The starting design is a 120-residue nanobody that sits against helices and an adjoining loop of its target, a YdhG-like domain-containing protein.

Target sequence: MATTFADVDEYIAALPEDVRPLLEGIRRSVRTVVPDVGETISYAMPTFLLDGQPLLHVAAWKKHIGVYPLPAMDDDLARDVEPFRGAKDTMRLPLDAVPYELFERVLAAMLQQRRAGVG

Starting nanobody: QVQLQESGGGLVQPGGSLRLSCAASGFISSDASDSWVRQAPGEGREWVSSISEDGDRTYYADSVKGRFTIARDNVKNTLYLLMDSLKSDDTAVYYCARRERFPRGDKLSWGQGTQVTVSS

Predicted complex (target, then binder):
């Protein structure tokens, strides 16, 4: 198998020393908002699970942490997220100023939608 | 590990109010986040609200925004859910959940649940 990491701990340990705490911060935000969250590696990226189903993926890149996919958002949240949008359904969290509270708002939007028919 | 016990549920008319409590006992960590989750009969669990470790950040499902308030009293080690303007759709068993952070890893604990019934 060509899997590069066994788990999220191994993924984080392979990051540059100054990036590790940023991804740990993301992990902490996920655990703050999502009460029963699992984690695994999928597509060589940290993947957070709700009820065994992917809720989101994150990956560290040269200048940002990518979040995949963005959920449906109300107008206020979409406006606040717009400066951080990447291609299609992605959010880019800049490494020099990770917006943890905004990310947590996006997590809440993801979480509330799981009961609405997307598992 | 912490032990959690919910209370304060009951039968209420639409438009009414209830305050749910979730008392924590046993070994209690100051580095913990808390949530309320509900489950109606025959349905999956629905997330309701979360509060951050320092209490400064609160989050709500759209279905309860403006009607429910999550709060925590760290002196009494008690989590609250203040529920106003209750609707029949709010009928469910309400559970509290606490994720405590420890050097060896997080511990997730659930309460046993308290029934809220909003009858027309």
């Amino acid at each position: 198998m060509a899997t590069t990491f066994a788990d999220v701990d191994e993924y984080i340990a392979a990051l540059p020393e100054d990036v590790r705490p940023l991804l740990e911060g993301i992990r902490r935000s996920v655990r703050t908002v999502v009460p029963d969250v699992g984690e695994t590696i999928s597509y060589a990226m940290p993947t957070f699970l709700l009820d065994g189903q992917p809720l989101l993926h994150v990956a560290a890149w040269k200048k940002h942490i990518g979040v995949y996919p963005l959920p449906a958002m109300d107008d206020d949240l979409a406006r606040d997220v717009e400066p951080f949008r990447g291609a299609k359904d992605t959010m880019r969290l800049p490494l020099d100023a990770v917006p943890y509270e905004l990310f947590e708002r996006v997590l809440a939007a993801m979480l509330q939608q799981r009961r609405a028919g997307v598992g | 590990q912490v032990q959690l016990q919910e209370s304060g549920g009951g039968l209420v008319q639409p438009g009414g109010s209830l305050r749910l409590s979730c008392a924590a006992s046993g070994f209690i960590s100051s580095d913990a986040s808390d949530s309320w989750v509900r489950q109606a009969p025959g349905e999956g669990r629905e997330w309701v609200s979360s509060i951050s470790e320092d209490g400064d950040r609160t989050y709500y499902a759209d279905s309860v925004k403006g009607r429910f308030t999550i709060a925590r009293d760290n002196v009494k080690n008690t989590l609250y859910l203040l529920m106003d303007s209750l609707k029949s759709d709010d009928t469910a068993v309400y559970y509290c959940a606490r994720r405590e952070r420890f050097p060896r890893g997080d511990k997730l604990s659930w309460g046993q649940g308290t029934q809220v019934t909003v009858s027309s």

Residues are numbered sequentially along each chain, not by an antibody scheme. The nanobody's CDR1 and CDR3 meet target R28, R31, T32 and the loop at P35 and D36. CDR2 reaches target V33 and the helix bearing E104 and A108, while framework W47 lies across target P35, A108, L111 and Q112. All structures and outcomes here are computed, and none has been confirmed by experiment.

Each trial alters the template, the best nanobody so far, and substituted positions always belong to the binder.

In trial 1, R101->F in CDR3 is predicted to improve binding. The arginine hydrogen-bonds to target T32 but holds its positive charge close to target R28. Phenylalanine rests against target R28 and R31, and the hydrogen bonds to T32 from both this position and binder E53 disappear. Relief of repulsion, together with an aromatic ring that suits arginine neighbours, probably outweighs those losses. F101 enters the template.

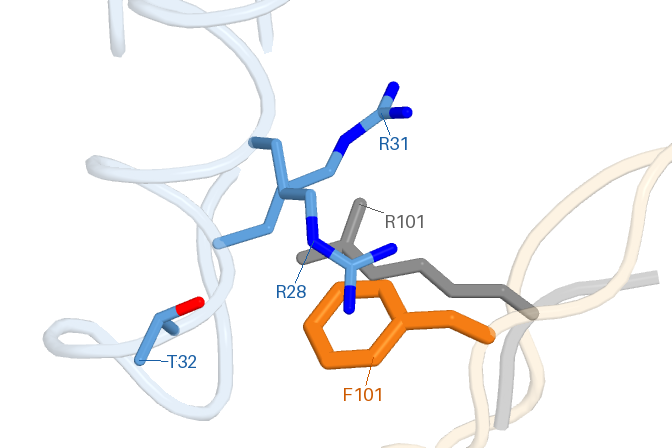
R101->F beside target R28, R31 and T32, with the old side chain gray, the new one orange and target residues blue. Here and below, any dashes link polar atoms that lie close in one sampled model; the discussion ignores those that don't recur across predictions.

Trial 2 pairs R57->N in CDR2 with L108->D in CDR3 and gives a far poorer predicted binder. In the template, R57 forms a salt bridge with target E104, and L108 covers target P35 and D36. The variant cannot be placed reliably, so its contacts are unknown. Losing the bridge or bringing a carboxylate near D36 could each be responsible.

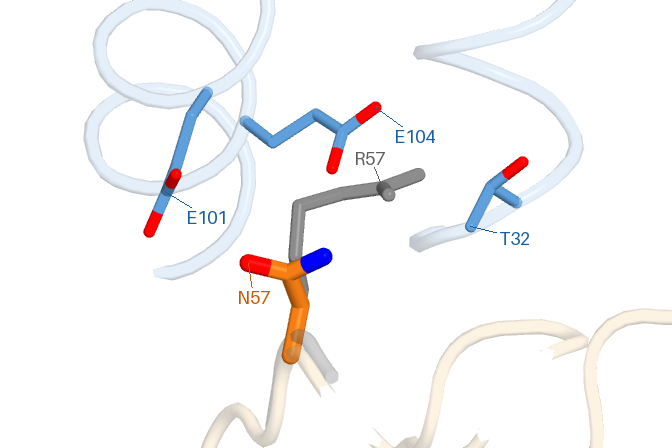
R57->N, overlaid on the template's pose, near target T32, E101 and E104.

With E53->P in CDR2 and F102->Y in CDR3, the modelled interface improves in trial 3. E53 gives up a salt bridge to target R28, and proline only grazes R28 and T32. Neither aromatic residue at 102 keeps a consistent contact with the target. The contacts do not explain the gain, and both substitutions are carried forward.

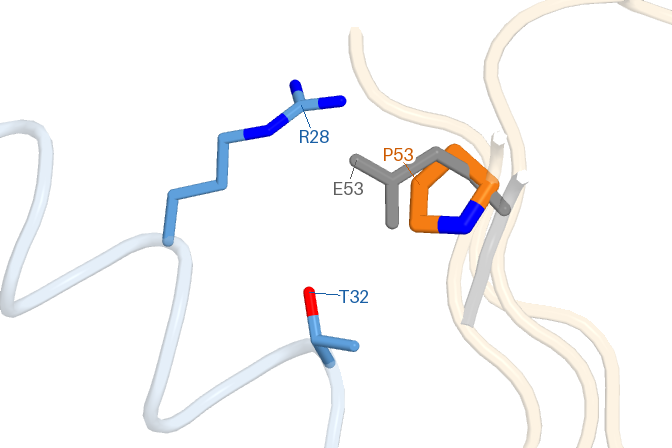
E53->P next to target R28 and T32.

Trial 4, P53->D with R99->W in CDR3, is predicted to destabilize the complex severely. P53 makes little contact, but R99 lies along target R31, despite their shared charge, and hydrogen-bonds to the backbone of target P35. No dependable pose emerges for the variant. A rigid indole may be unable to reproduce that backbone bond, although the aspartate could also contribute. The template stands.

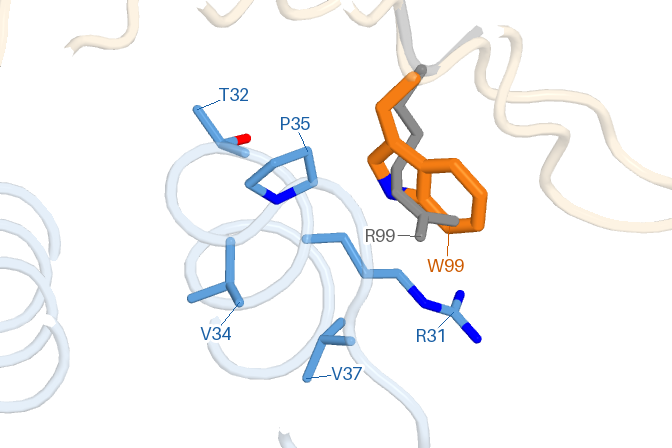
R99->W, overlaid on the template's pose, among target R31, T32, V34, P35 and V37.

Trial 5 combines S35->I in CDR1, Y59->R in CDR2 and R99->Q, which together are expected to hurt greatly. S35 touches target P35, while Y59 nestles among target V33, E104, R105 and A108 and hydrogen-bonds to E104. The variant's placement is uncertain. Arginine would replace that well-surrounded ring with a positive charge near R105, but crowding at position 35 or loss of the R99 backbone bond is also plausible.

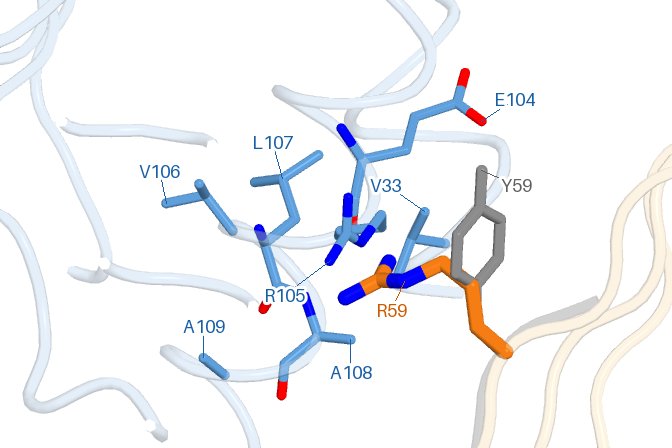
Y59->R on the template's pose, with target residues including V33, E104, R105 and A108.

In trial 6, S33->Y in CDR1, P53->L and L108->K are predicted to impair binding sharply. The small S33 sits directly against target T32, so tyrosine may not fit, and lysine would put a charge where leucine covers target P35. Without a trustworthy model of the complex, neither explanation can be singled out.

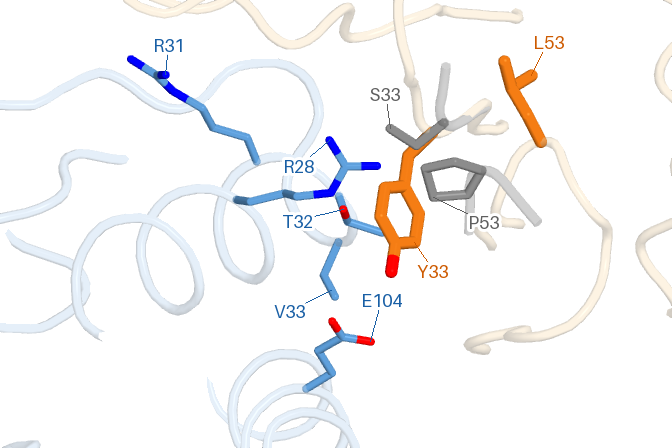
S33->Y and P53->L on the template's pose, near target R28, R31, T32, V33 and E104.

Trial 7 introduces S50->Y in CDR2, F101->E and L108->R, and the result is a much poorer predicted binder. S50 lies close enough to target V33 to hydrogen-bond to its backbone, a spacing that a bulky ring would probably disrupt. The variant also surrenders the nonpolar side chains at 101 and 108, and it finds no convincing pose. Its new charges look complementary to target R28, R31 and D36, yet they do not rescue the combination.

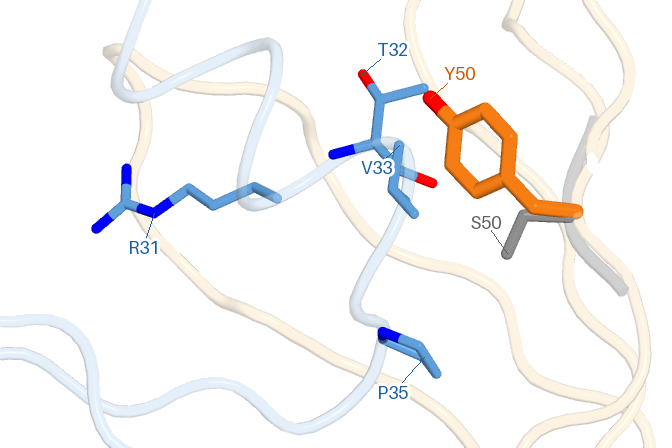
S50->Y, overlaid on the template's pose, beside target R31, T32, V33 and P35.

R99->W, F101->D and D106->W, all in CDR3, are predicted in trial 8 to destabilize the complex greatly. Each original side chain touches target R31, and D106 forms a salt bridge with it. The new contacts cannot be assigned with confidence, but dismantling this enclosure around R31 is a likely cause.

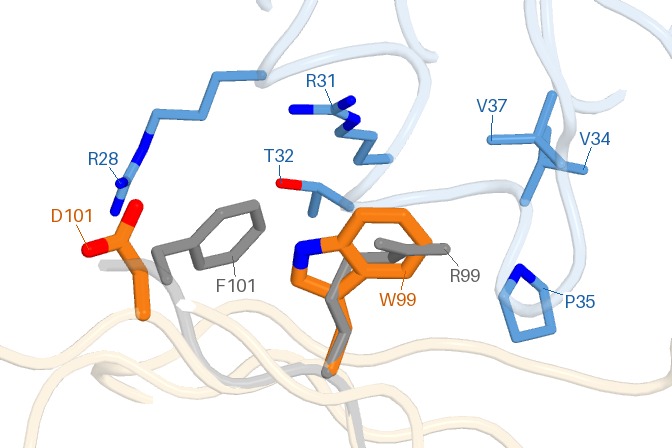
F101->D and R99->W on the template's pose, with target residues including R28, R31 and P35.

Trial 9 makes Y59->H and D106->E, and the modelled interface deteriorates markedly. Histidine keeps the tyrosine's neighbours and its hydrogen bond to target E104, and glutamate keeps the bridge to target R31. The losses appear in the framework, where binder R45 no longer pairs with target D51 and binder W47 leaves target P35. A smaller ring or a longer acid may shift how the nanobody sits, since the local contacts do not account for so large an effect.

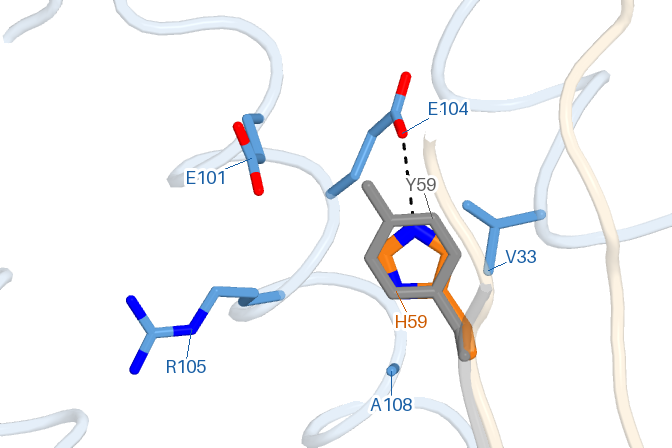
Y59->H among target V33, E101, E104, R105 and A108.

In trial 10, S35->I with F101->Q is expected to hurt substantially. Branched isoleucine may crowd target P35 where serine fits, and glutamine offers no ring to target R28 and R31. The variant has no reliable pose to distinguish these possibilities, and the template remains that of trial 3.

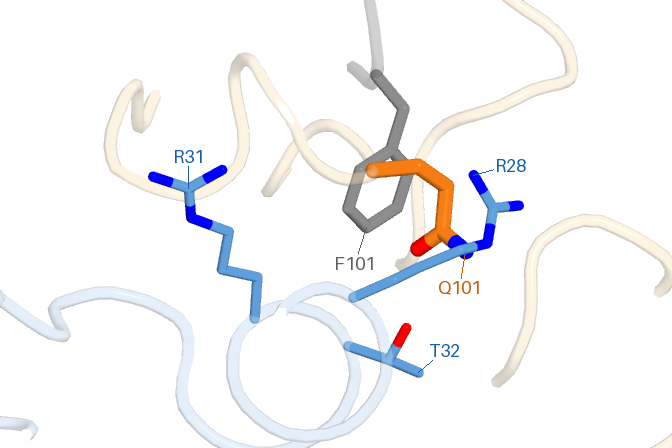
F101->Q, overlaid on the template's pose, near target R28, R31 and T32.

Trial 11, I28->T in CDR1 with D56->L in CDR2, yields a better predicted binder. Neither position engages the target consistently before or after, so direct contacts offer no explanation. An indirect effect on loop shape is possible. Both substitutions join the template.

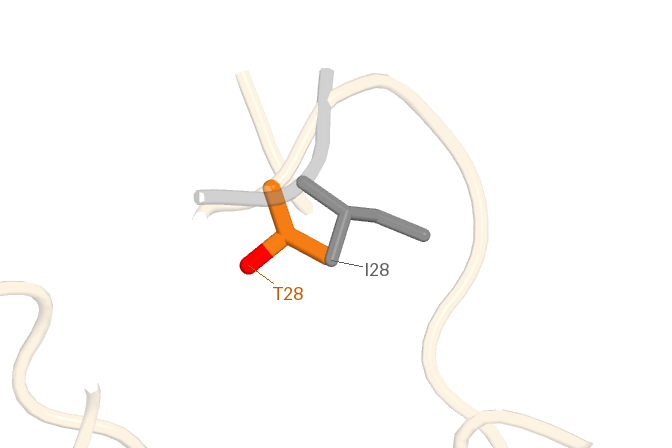
I28->T, with no target residue close enough to be drawn.

S33->W and F101->L in trial 12 are predicted to impair binding severely. In the current template, S33 touches target T32, and F101 meets target R28, R31 and T32. The variant cannot be positioned with confidence. Tryptophan may be too large for position 33, as suspected for tyrosine, while leucine preserves hydrophobicity at 101 but lacks a flat aromatic face.

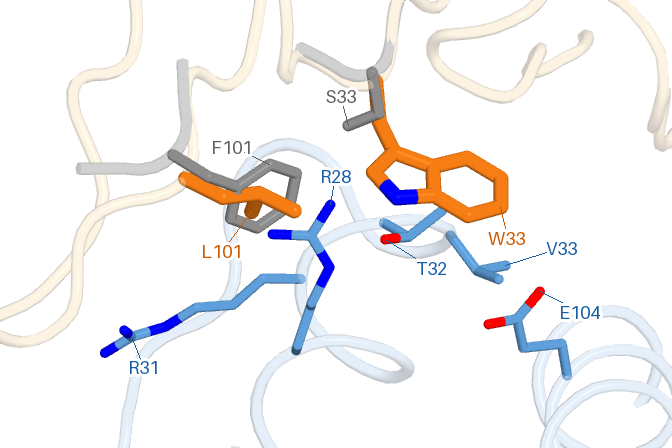
S33->W and F101->L on the template's pose, near target R28, R31, T32, V33 and E104.

Trial 13 couples Y59->K with D106->E and produces a far poorer predicted binder. No credible pose is found. Lysine would lose the ring's fit against target V33 and A108, even if it could pair with E104. However, D106->E also features in trial 9, so lengthening the acid that pairs with target R31 may itself be costly.

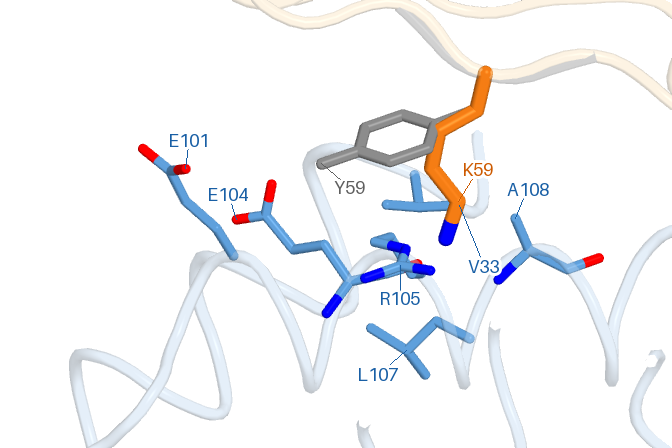
Y59->K on the template's pose, with target residues including V33, E104, R105 and A108.

With S33->G and Y59->F in trial 14, the modelled interface deteriorates. Glycine loses the contact with target T32. Phenylalanine still lies against target V33, E104 and A108, but drops the hydrogen bond to E104 and the contact with R105. The tyrosine hydroxyl, a side chain at 33, or both therefore appear useful, and neither substitution is kept.

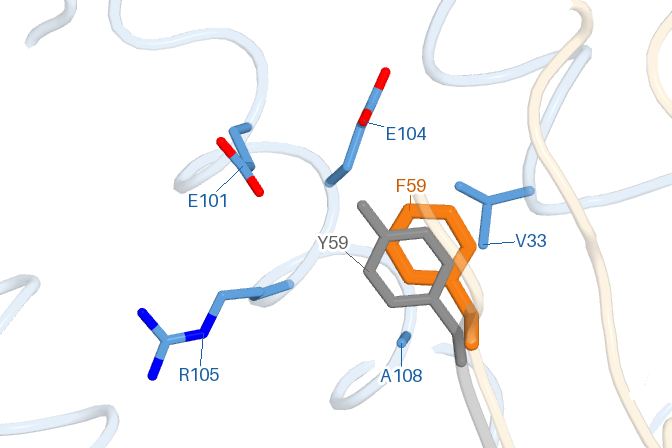
Y59->F among target V33, E101, E104, R105 and A108.

Trial 15 brings together S33->A, T58->K in CDR2 and E100->D in CDR3, which are predicted to stabilize the complex. Alanine touches target T32 as serine does, suggesting that a small side chain suffices without a hydroxyl. Positions 58 and 100 make no persistent target contact in either form. The source of the gain is unclear, and all three pass into the template.

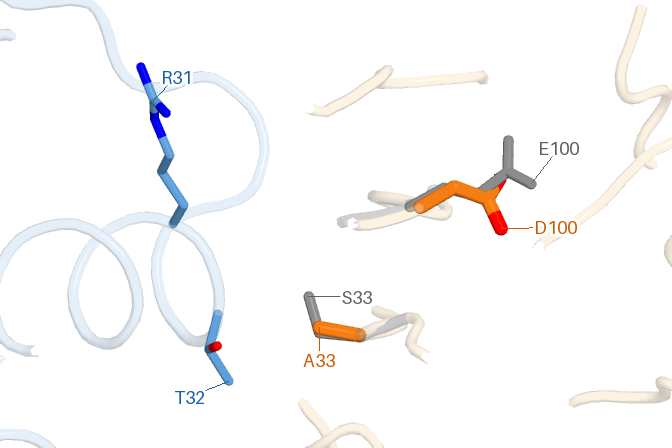
S33->A and E100->D with target R31 and T32.

In trial 16, L108->Y leaves predicted binding essentially unchanged. Tyrosine still covers target P35 and D36 and adds a hydrogen bond to the D36 backbone. Binder V37 now touches target P35, and binder W110 hydrogen-bonds to target D36. In exchange, binder R99 loses its bond to the P35 backbone, and binder D106 no longer presses against target R31. These changes seem to cancel, and the template keeps leucine.

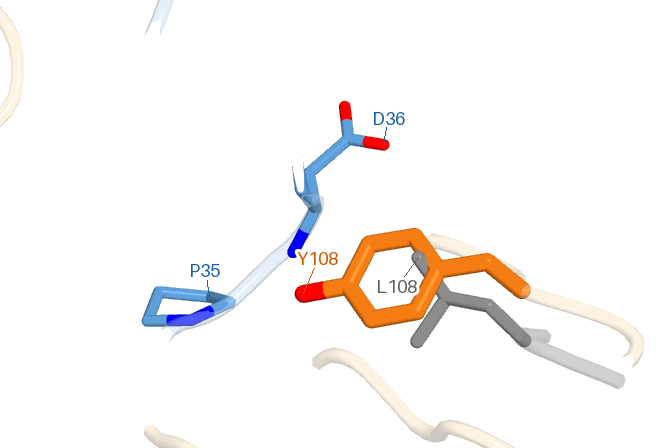
L108->Y beside target P35 and D36.

The best design overall is that of trial 15, a far better predicted binder than the start, with a confidently modelled interface. It carries I28->T, S33->A, E53->P, D56->L, T58->K, E100->D, R101->F and F102->Y.

Final nanobody: QVQLQESGGGLVQPGGSLRLSCAASGFTSSDAADSWVRQAPGEGREWVSSISPDGLRKYYADSVKGRFTIARDNVKNTLYLLMDSLKSDDTAVYYCARRDFYPRGDKLSWGQGTQVTVSS

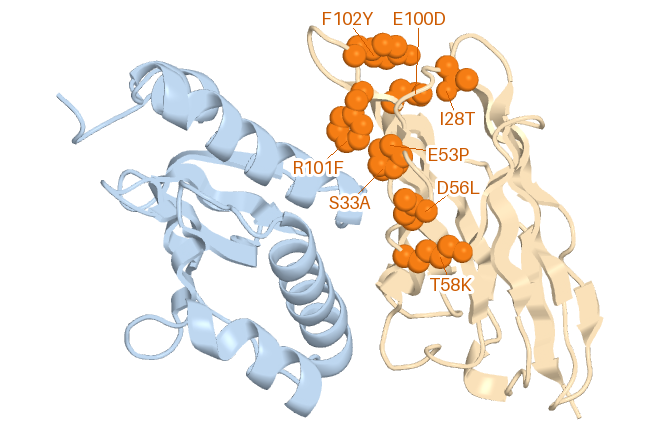
The final complex, with the target pale blue, the binder pale orange and side chains that differ from the start as orange spheres.

Against this target, the predictions favor an aromatic ring over arginine at binder position 101, facing target R28 and R31, the only gain traced to a single substitution. Around it, the favored design retains binder D31 and D106 as salt-bridge partners for those arginines, and binder R99 to reach the backbone of target P35. Binder Y59 and R57 hold target E104, while framework W47 spans target P35 and the neighbouring helix. The predictions also favor small side chains at binder positions 33, 35 and 50, with alanine or serine at 33, and leucine or tyrosine at 108 over the target loop.

The choices to avoid are less certain, because each is tested only in combination. They are bulk at 33, 35 or 50, glycine at 33, charge at 108, nonaromatic residues at 101, and replacements for R57, Y59, R99 or D106, including conservative ones at 59 and 106.